The target is an aminotransferase class III-fold pyridoxal phosphate-dependent enzyme from an unclassified Rhizobium.

Target sequence, possibly a single domain: MAWINFDGGSTIGHQGSECGIILLDEEHSDGARVTLERCVRVPFAITCGLYGSMAHTVFIGSEQEALDTFHAIKTNLDALIAI

Starting nanobody, numbered sequentially along the chain: QVQLQESGGGLEQAGDSLRLSCAASGLTLSTNNMGWFRQAPGKEREFVAYISSGGDRTYYTNSVKGRFTISRDNAKNTVYLQMNSLKPEDTAVYYCARLIRGGWIDRPGDYDYWGQGTQVTVSS

Structure prediction before any mutation:
């Protein structure tokens, strides 16, 4: 299964969990999610995790690093799901 | 006024089944993502199950997977939690709640409307 937009992409452009504006929001059919927000107090926040486990949030200062980290986390979550 | 009302809780024996209902007024469930949470005495409220507005995506916490089923009946504006093979560790107050847009499924703080709760007690 592949990563798809959470809730059909309906969250993009709206406020997320970290009170920023959601730029990317993807879920994996086996119960993982990664959300990237542009925030006011910190430039970017990424929230990620497996459903039913603890979610983690990291804060990132640049858009390039945030995009790179978003994709890296998806890869890491793919590996965790496969276990 | 938005109101969620859980019902169907009670005293059960281990191995029994029970179906909880969450009826909504002032809120159309067919356009909303919904979840069930539970809170045992002395513990924090924990995620149990989630259903998307279309009903096509469901997720469960590991301890209930295979035993509990979340479903929805949009004509009745109601979400259900079918609880099979009940265990004493399932004893808790069960709450239904509406996920905010952009919220995370297993974060209670990302749900803005909550029911009053219904008590489920499972004796060994």
């Amino acid at each position: 299964m592949a990563w798809i937009n959470f809730d059909g992409g309906s969250t993009i452009g709206h406020q997320g969990s970290e009170c920023g504006i959601i730029l990317l929001d993807e879920e994996h059919s086996d119960g993982a999610r990664v959300t990237l927000e542009r925030c006011v107090r910190v430039p970017f926040a990424i929230t990620c995790g497996l459903y039913g486990s603890m979610a983690h949030t990291v804060f990132i200062g640049s858009e390039q690093e945030a995009l790179d980290t978003f994709h890296a986390i998806k890869t890491n979550l793919d590996a965790l799901i496969a276990i | 006024q938005v109101q969620l009302q859980e019902s169907g809780g009670g005293l059960e024996q281990a191995g029994d089944s029970l179906r909880l209902s969450c009826a909504a007024s002032g809120l159309t469930l067919s356009t909303n993502n919904m979840g069930w949470f539970r809170q045992a005495p002395g513990k924090e409220r924990e995620f149990v199950a989630y259903i998307s507005s279309g009903g096509d995506r469901t997720y469960y916490t590991n301890s209930v997977k295979g035993r509990f089923t979340i479903s929805r009946d949009n004509a009745k504006n109601t979400v259900y939690l079918q609880m099979n093979s009940l265990k004493p560790e399932d004893t808790a107050v069960y709450y239904c709640a509406r996920l905010i847009r952009g919220g995370w499924i297993d974060r209670p703080g990302d749900y803005d409307y909550w029911g009053q709760g219904t008590q489920v007690t499972v004796s060994s």

All structures and binding effects here are computed, not measured, and could be mistaken.

The S52N/Y59W mutant improves predicted binding over the starting design and becomes the baseline. In CDR2, Y59 hydrogen-bonds to target E27 and rests against G31 and Y51. W59 gives up that bond but spreads its larger ring onto target S29 and D30. Position 52 has no lasting contact before or after, so the added surface is a plausible, though unisolated, cause.

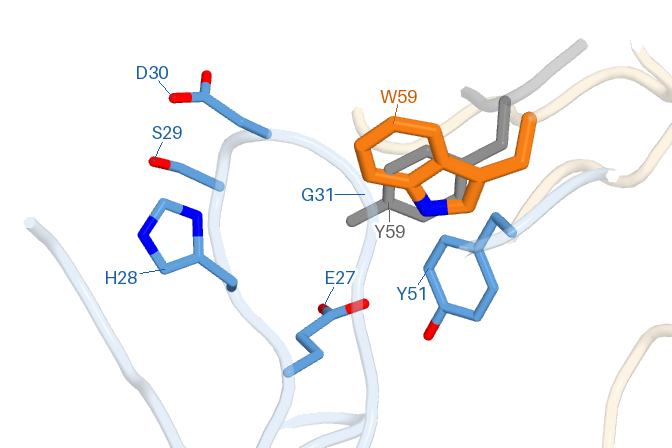
Y59W beside target E27, S29, D30, G31 and Y51, with the old side chain gray, the new one orange and target residues blue. Throughout, dashed lines are the polar contacts of just the one model drawn; the text follows the consensus of the predictions, so the two can differ.

With W104L/D106S, predicted engagement falls sharply, and no reliable complex emerges. In CDR3, W104 lies against target R33, T35, T47, C48 and A55, while D106 only grazes the target. Leucine probably cannot fill the space of the broad indole ring, though D106S may contribute.

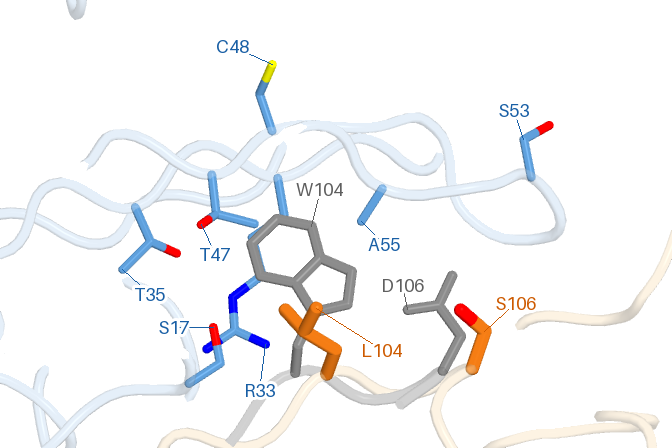
W104L and D106S near target R33, T35, T47, C48, S53 and A55.

The prediction for R101W/G102N is much weaker binding, again without a trustworthy pose. In CDR3, R101 contacts target T11 and hydrogen-bonds to H14. G102 skims target T11, Q15 to S17, I22 and R33, where a side chain may not fit.

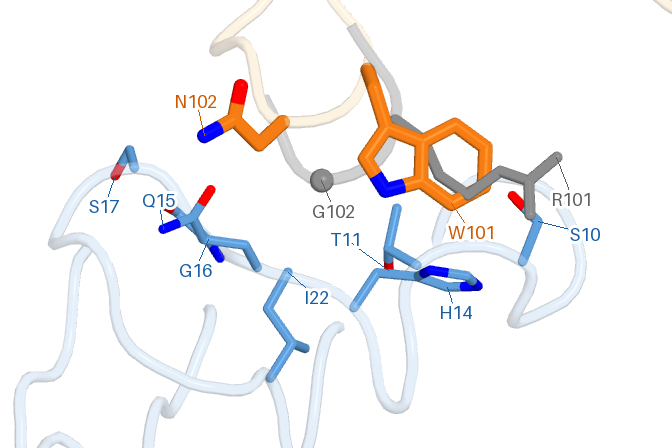
R101W and G102N near target T11, H14, Q15, G16, S17 and I22.

D106Q likely favors complex formation and is carried forward. Where aspartate merely brushes target S53 and A55, the longer, neutral glutamine hydrogen-bonds to the backbone of target L50 and S53. This substitution comes alone, so it earns the credit, probably because its amide can donate hydrogen bonds that aspartate cannot.

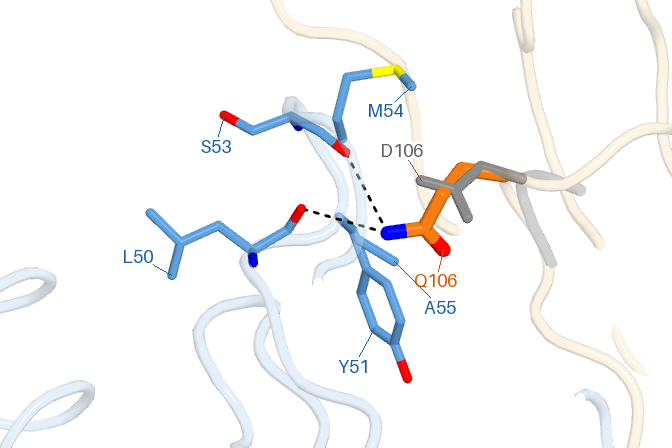
D106Q beside target L50, Y51, S53 and A55.

G54S/R101V leaves predicted binding about level, and the baseline stays. CDR2 position 54 remains out of contact. V101 still touches target T11 and H14, although the hydrogen bond to H14 goes, as does a backbone bond between binder G102 and target S17. Arginine therefore seems dispensable at 101.

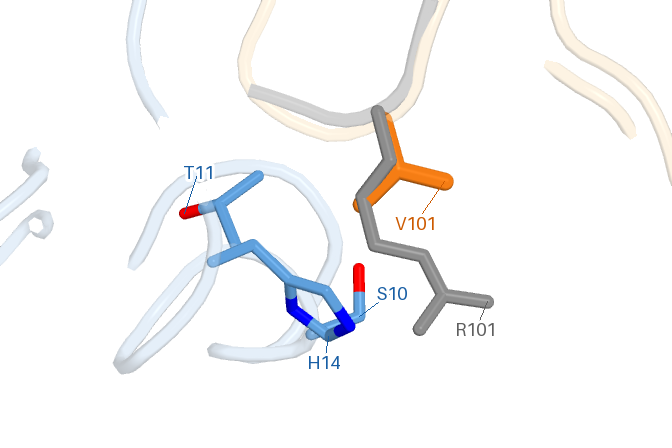
R101V beside target S10, T11 and H14.

Modelled engagement strengthens with I105F/Y111F, the new baseline. In CDR3, F105 meets target Y51 as isoleucine does, while position 111 stays clear of the target. Binder W104 gains target V34 but loses G49, W59 loses target S29, and Q106 loses its bond to target S53. Pairing aromatic rings may help, but these mixed changes do not settle the cause.

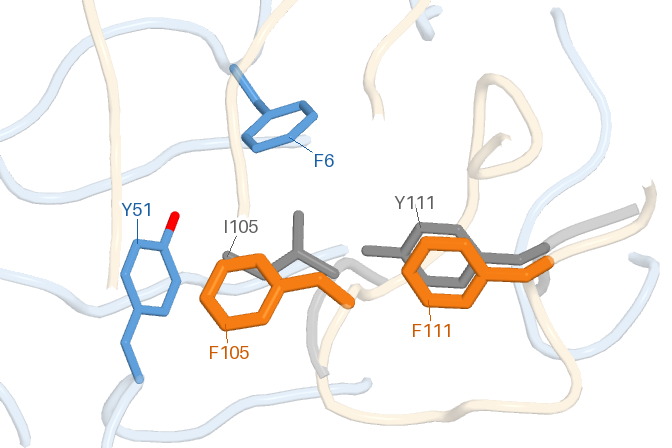
I105F and Y111F, with target F6 and Y51.

For W59Y/F105P, the prediction is reduced binding. Y59 recovers the hydrogen bond to target E27, P105 still touches target Y51, and binder Q106 regains its bond to target S53. The contacts alone do not explain the decline; smaller rings or a proline-constrained loop might.

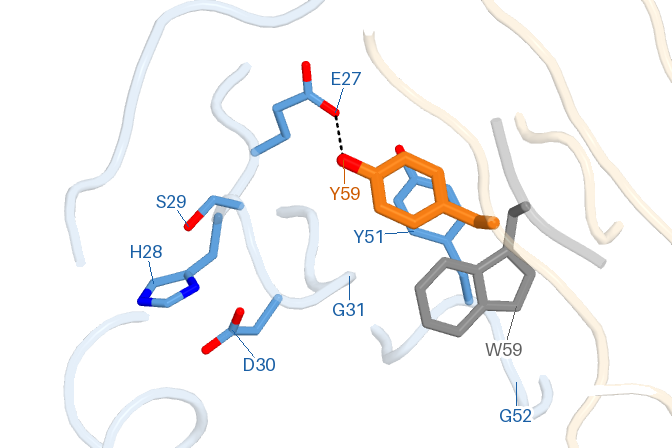
W59Y beside target E27, G31 and Y51.

Y50P/D110V likely disfavors complex formation strongly. In CDR2, proline loses the light contact of Y50 with target F6 and D7, and may distort its own strand. In CDR3, V110 touches target S17 but cannot hydrogen-bond to it as aspartate does. Despite new contacts at binder W104, the R101 bond to target H14 disappears, and F105 and Q106 leave target Y51.

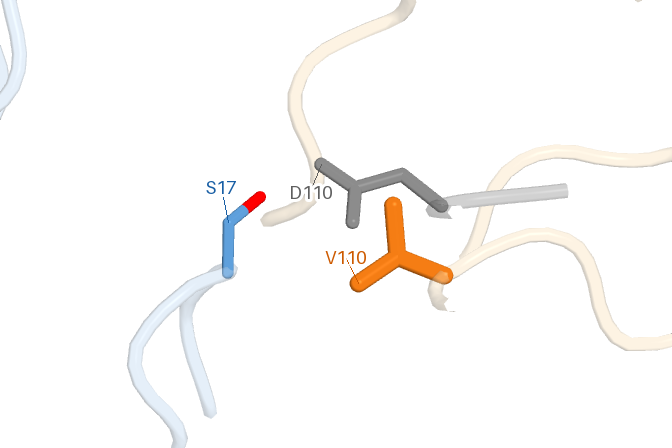
D110V beside target S17.

Predicted binding deteriorates with Y50W/W59I. W50 makes firmer contact with target F6, but I59 keeps only target Y51, losing G31. Binder R101 also loses its bond to target H14. The loss of a broad ring at 59 may outweigh anything gained at 50.

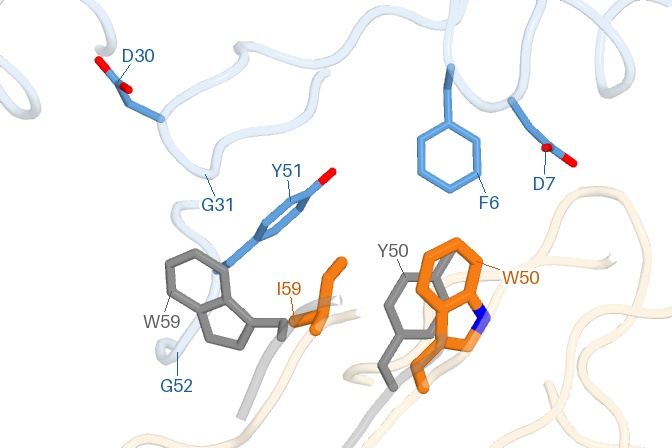
W59I and Y50W near target F6, D7, G31 and Y51.

Modelled engagement drops steeply for R101S/G102K, which has no dependable pose. Serine shortens the side chain facing target T11 and H14, while lysine adds bulk where glycine runs close to the target. Since valine is tolerated at 101, suspicion falls mainly on position 102.

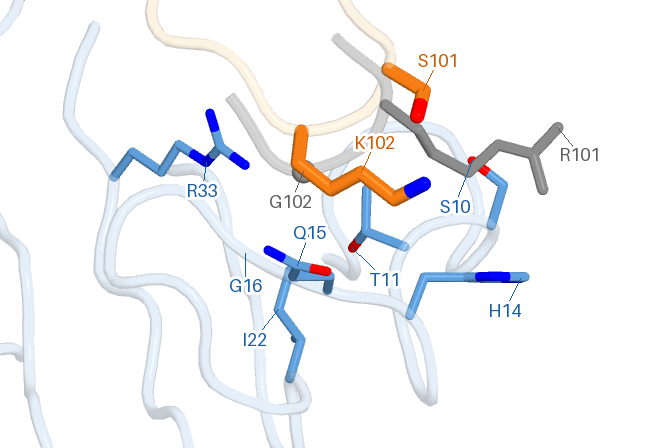
G102K and R101S near target T11, H14, Q15, G16, I22 and R33.

The call for F105L/R107Y is far weaker predicted binding. L105 keeps contact with target Y51. In CDR3, R107 forms a salt bridge with target E18 and hydrogen bonds to S17 and T57, whereas tyrosine only leans on S17 and A55. Losing that polar network is the likelier cause.

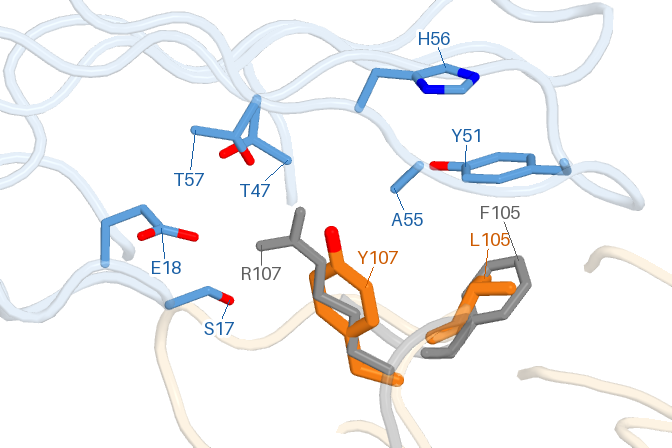
R107Y and F105L near target S17, E18, Y51, A55 and T57.

N52D/R57I likely disfavors complex formation. In CDR2, R57 forms a salt bridge with target E27 and contacts S29, while isoleucine scarcely reaches E27. D52 loses the faint contact of asparagine with target D7. Both substitutions make the binder more negative near acidic target residues, which probably suits them poorly.

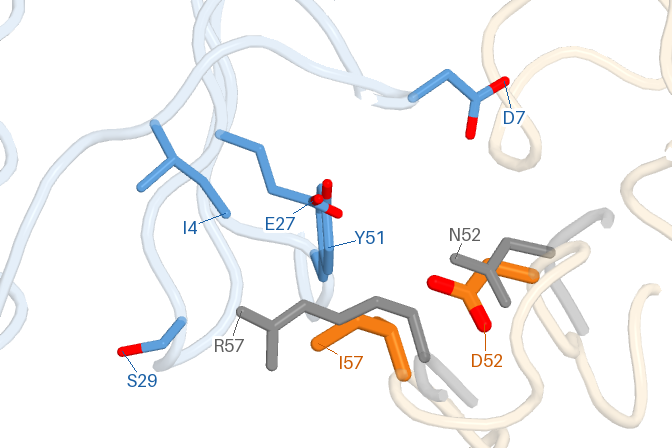
R57I and N52D near target D7, E27 and S29.

Predicted binding deteriorates greatly with W59Y/Q106D, which restores two starting residues. Y59 bonds to target E27 but loses G31, and D106 gives up the contact of glutamine with target Y51. Binder R101, W104 and R107 also shed contacts. This agrees with the earlier advantage of glutamine at 106.

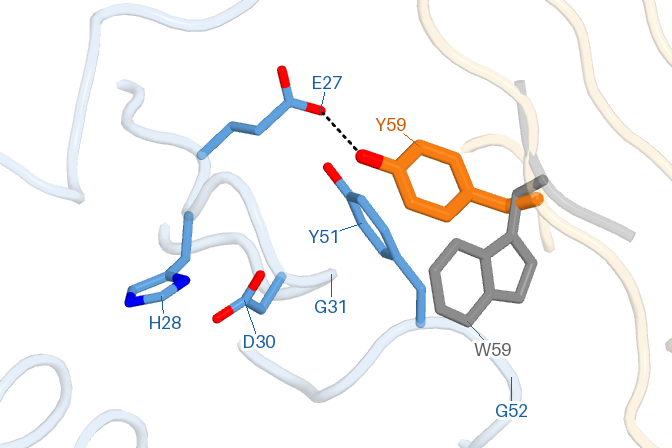
W59Y beside target E27, G31 and Y51.

With R57G/R107F, modelled engagement wanes severely. G57 makes no lasting contact, and F107 lies against target S17, T47 and A55 without hydrogen bonds. The salt bridges to target E27 and E18 both vanish, and the new nonpolar contact apparently cannot compensate.

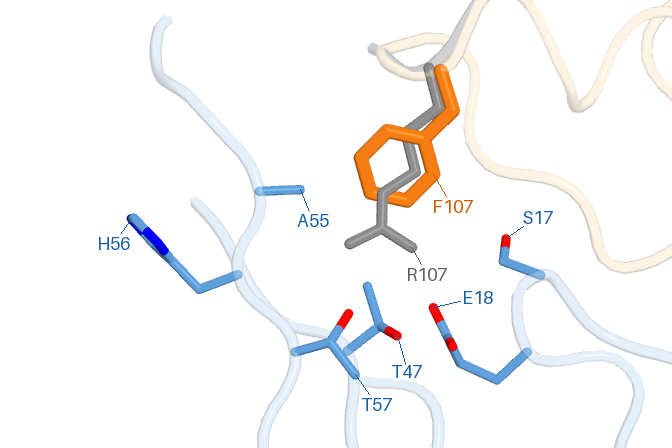
R107F beside target S17, E18, T47, A55 and T57.

F105V/R107I is predicted to reduce binding greatly. V105 still meets target Y51, but I107 only grazes target S17 and A55. Every replacement of R107 so far accompanies a large loss, suggesting that its charge and hydrogen bonds matter, though it never changes alone.

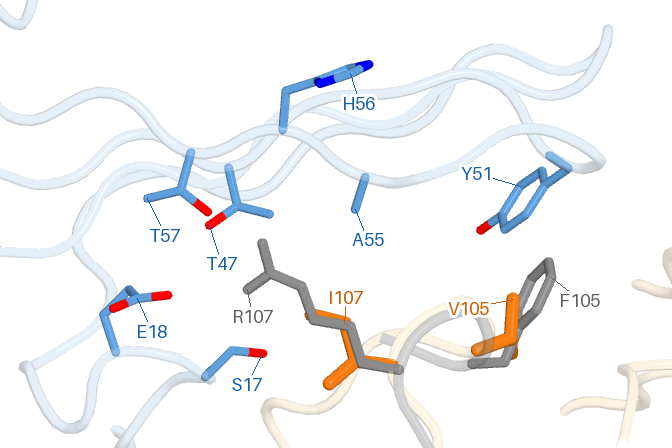
R107I and F105V near target S17, E18, Y51, A55 and T57.

W59Y/G102N likely disfavors complex formation heavily, leaving no credible pose. Other mutants with Y59 still dock, whereas none with a side chain at 102 docks reliably. Glycine probably permits the close approach to target Q15 and G16, or a backbone shape the loop needs.

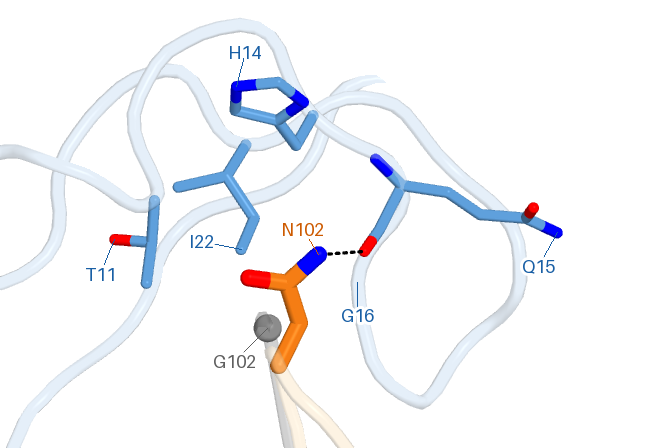
G102N near target T11, H14, Q15, G16 and I22.

N33A/Y50W improves predicted binding and becomes the baseline. In CDR1, alanine gives up the hydrogen bond from N33 to target D7, while W50 settles against target F6. Binder N52 now contacts D7, and binder S53 bonds to it through both backbone and side chain. Y50W also appears in a weaker mutant, with W59I, so its value may depend on its neighbors; perhaps the small A33 leaves it room.

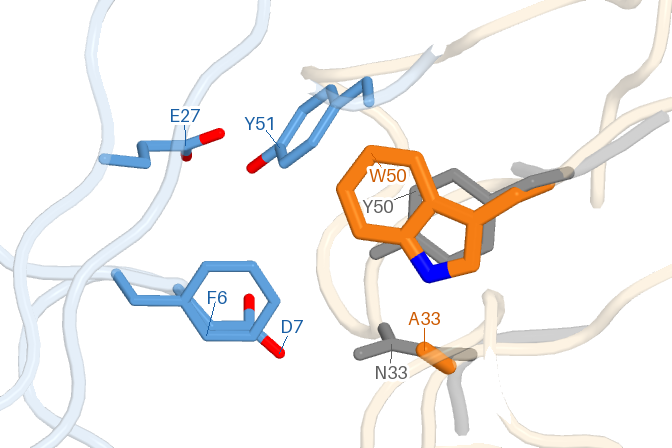
Y50W and N33A near target F6 and D7.

This mutant is the best overall, carrying N33A, Y50W, S52N, Y59W, I105F, D106Q and Y111F. It is predicted to bind far better than the start, with a confidently modelled interface.

Final sequence: QVQLQESGGGLEQAGDSLRLSCAASGLTLSTNAMGWFRQAPGKEREFVAWINSGGDRTWYTNSVKGRFTISRDNAKNTVYLQMNSLKPEDTAVYYCARLIRGGWFQRPGDFDYWGQGTQVTVSS

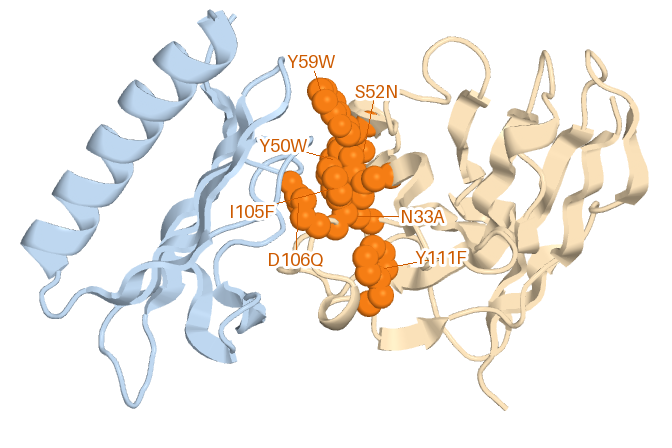
The final complex, with the target pale blue, the binder pale orange and side chains that differ from the start as orange spheres.

The predictions favor a CDR3 with glycine at 102 and tryptophan at 104, whose ring covers target R33 to T35, T47, C48 and A55. They favor arginines at binder positions 107 and 57, facing target E18 and E27. Glutamine at 106 suits the backbone of target L50, and aspartate at 110 offers a hydrogen bond to target S17.

The preferred designs also place large aromatic rings at 59 and 105 against target Y51. Tryptophan at 50 meets target F6, favored in combination with alanine at 33, while the neutral, polar binder residues N52 and S53 engage target D7. Position 101 appears more forgiving, accepting valine.

The predictions argue against any side chain at 102, smaller residues at 59 or 104, proline at 50 or 105, aspartate at 52 or 106, and uncharged replacements for R57 or R107. Most of these preferences are inferred from paired substitutions, and only D106Q is tested alone.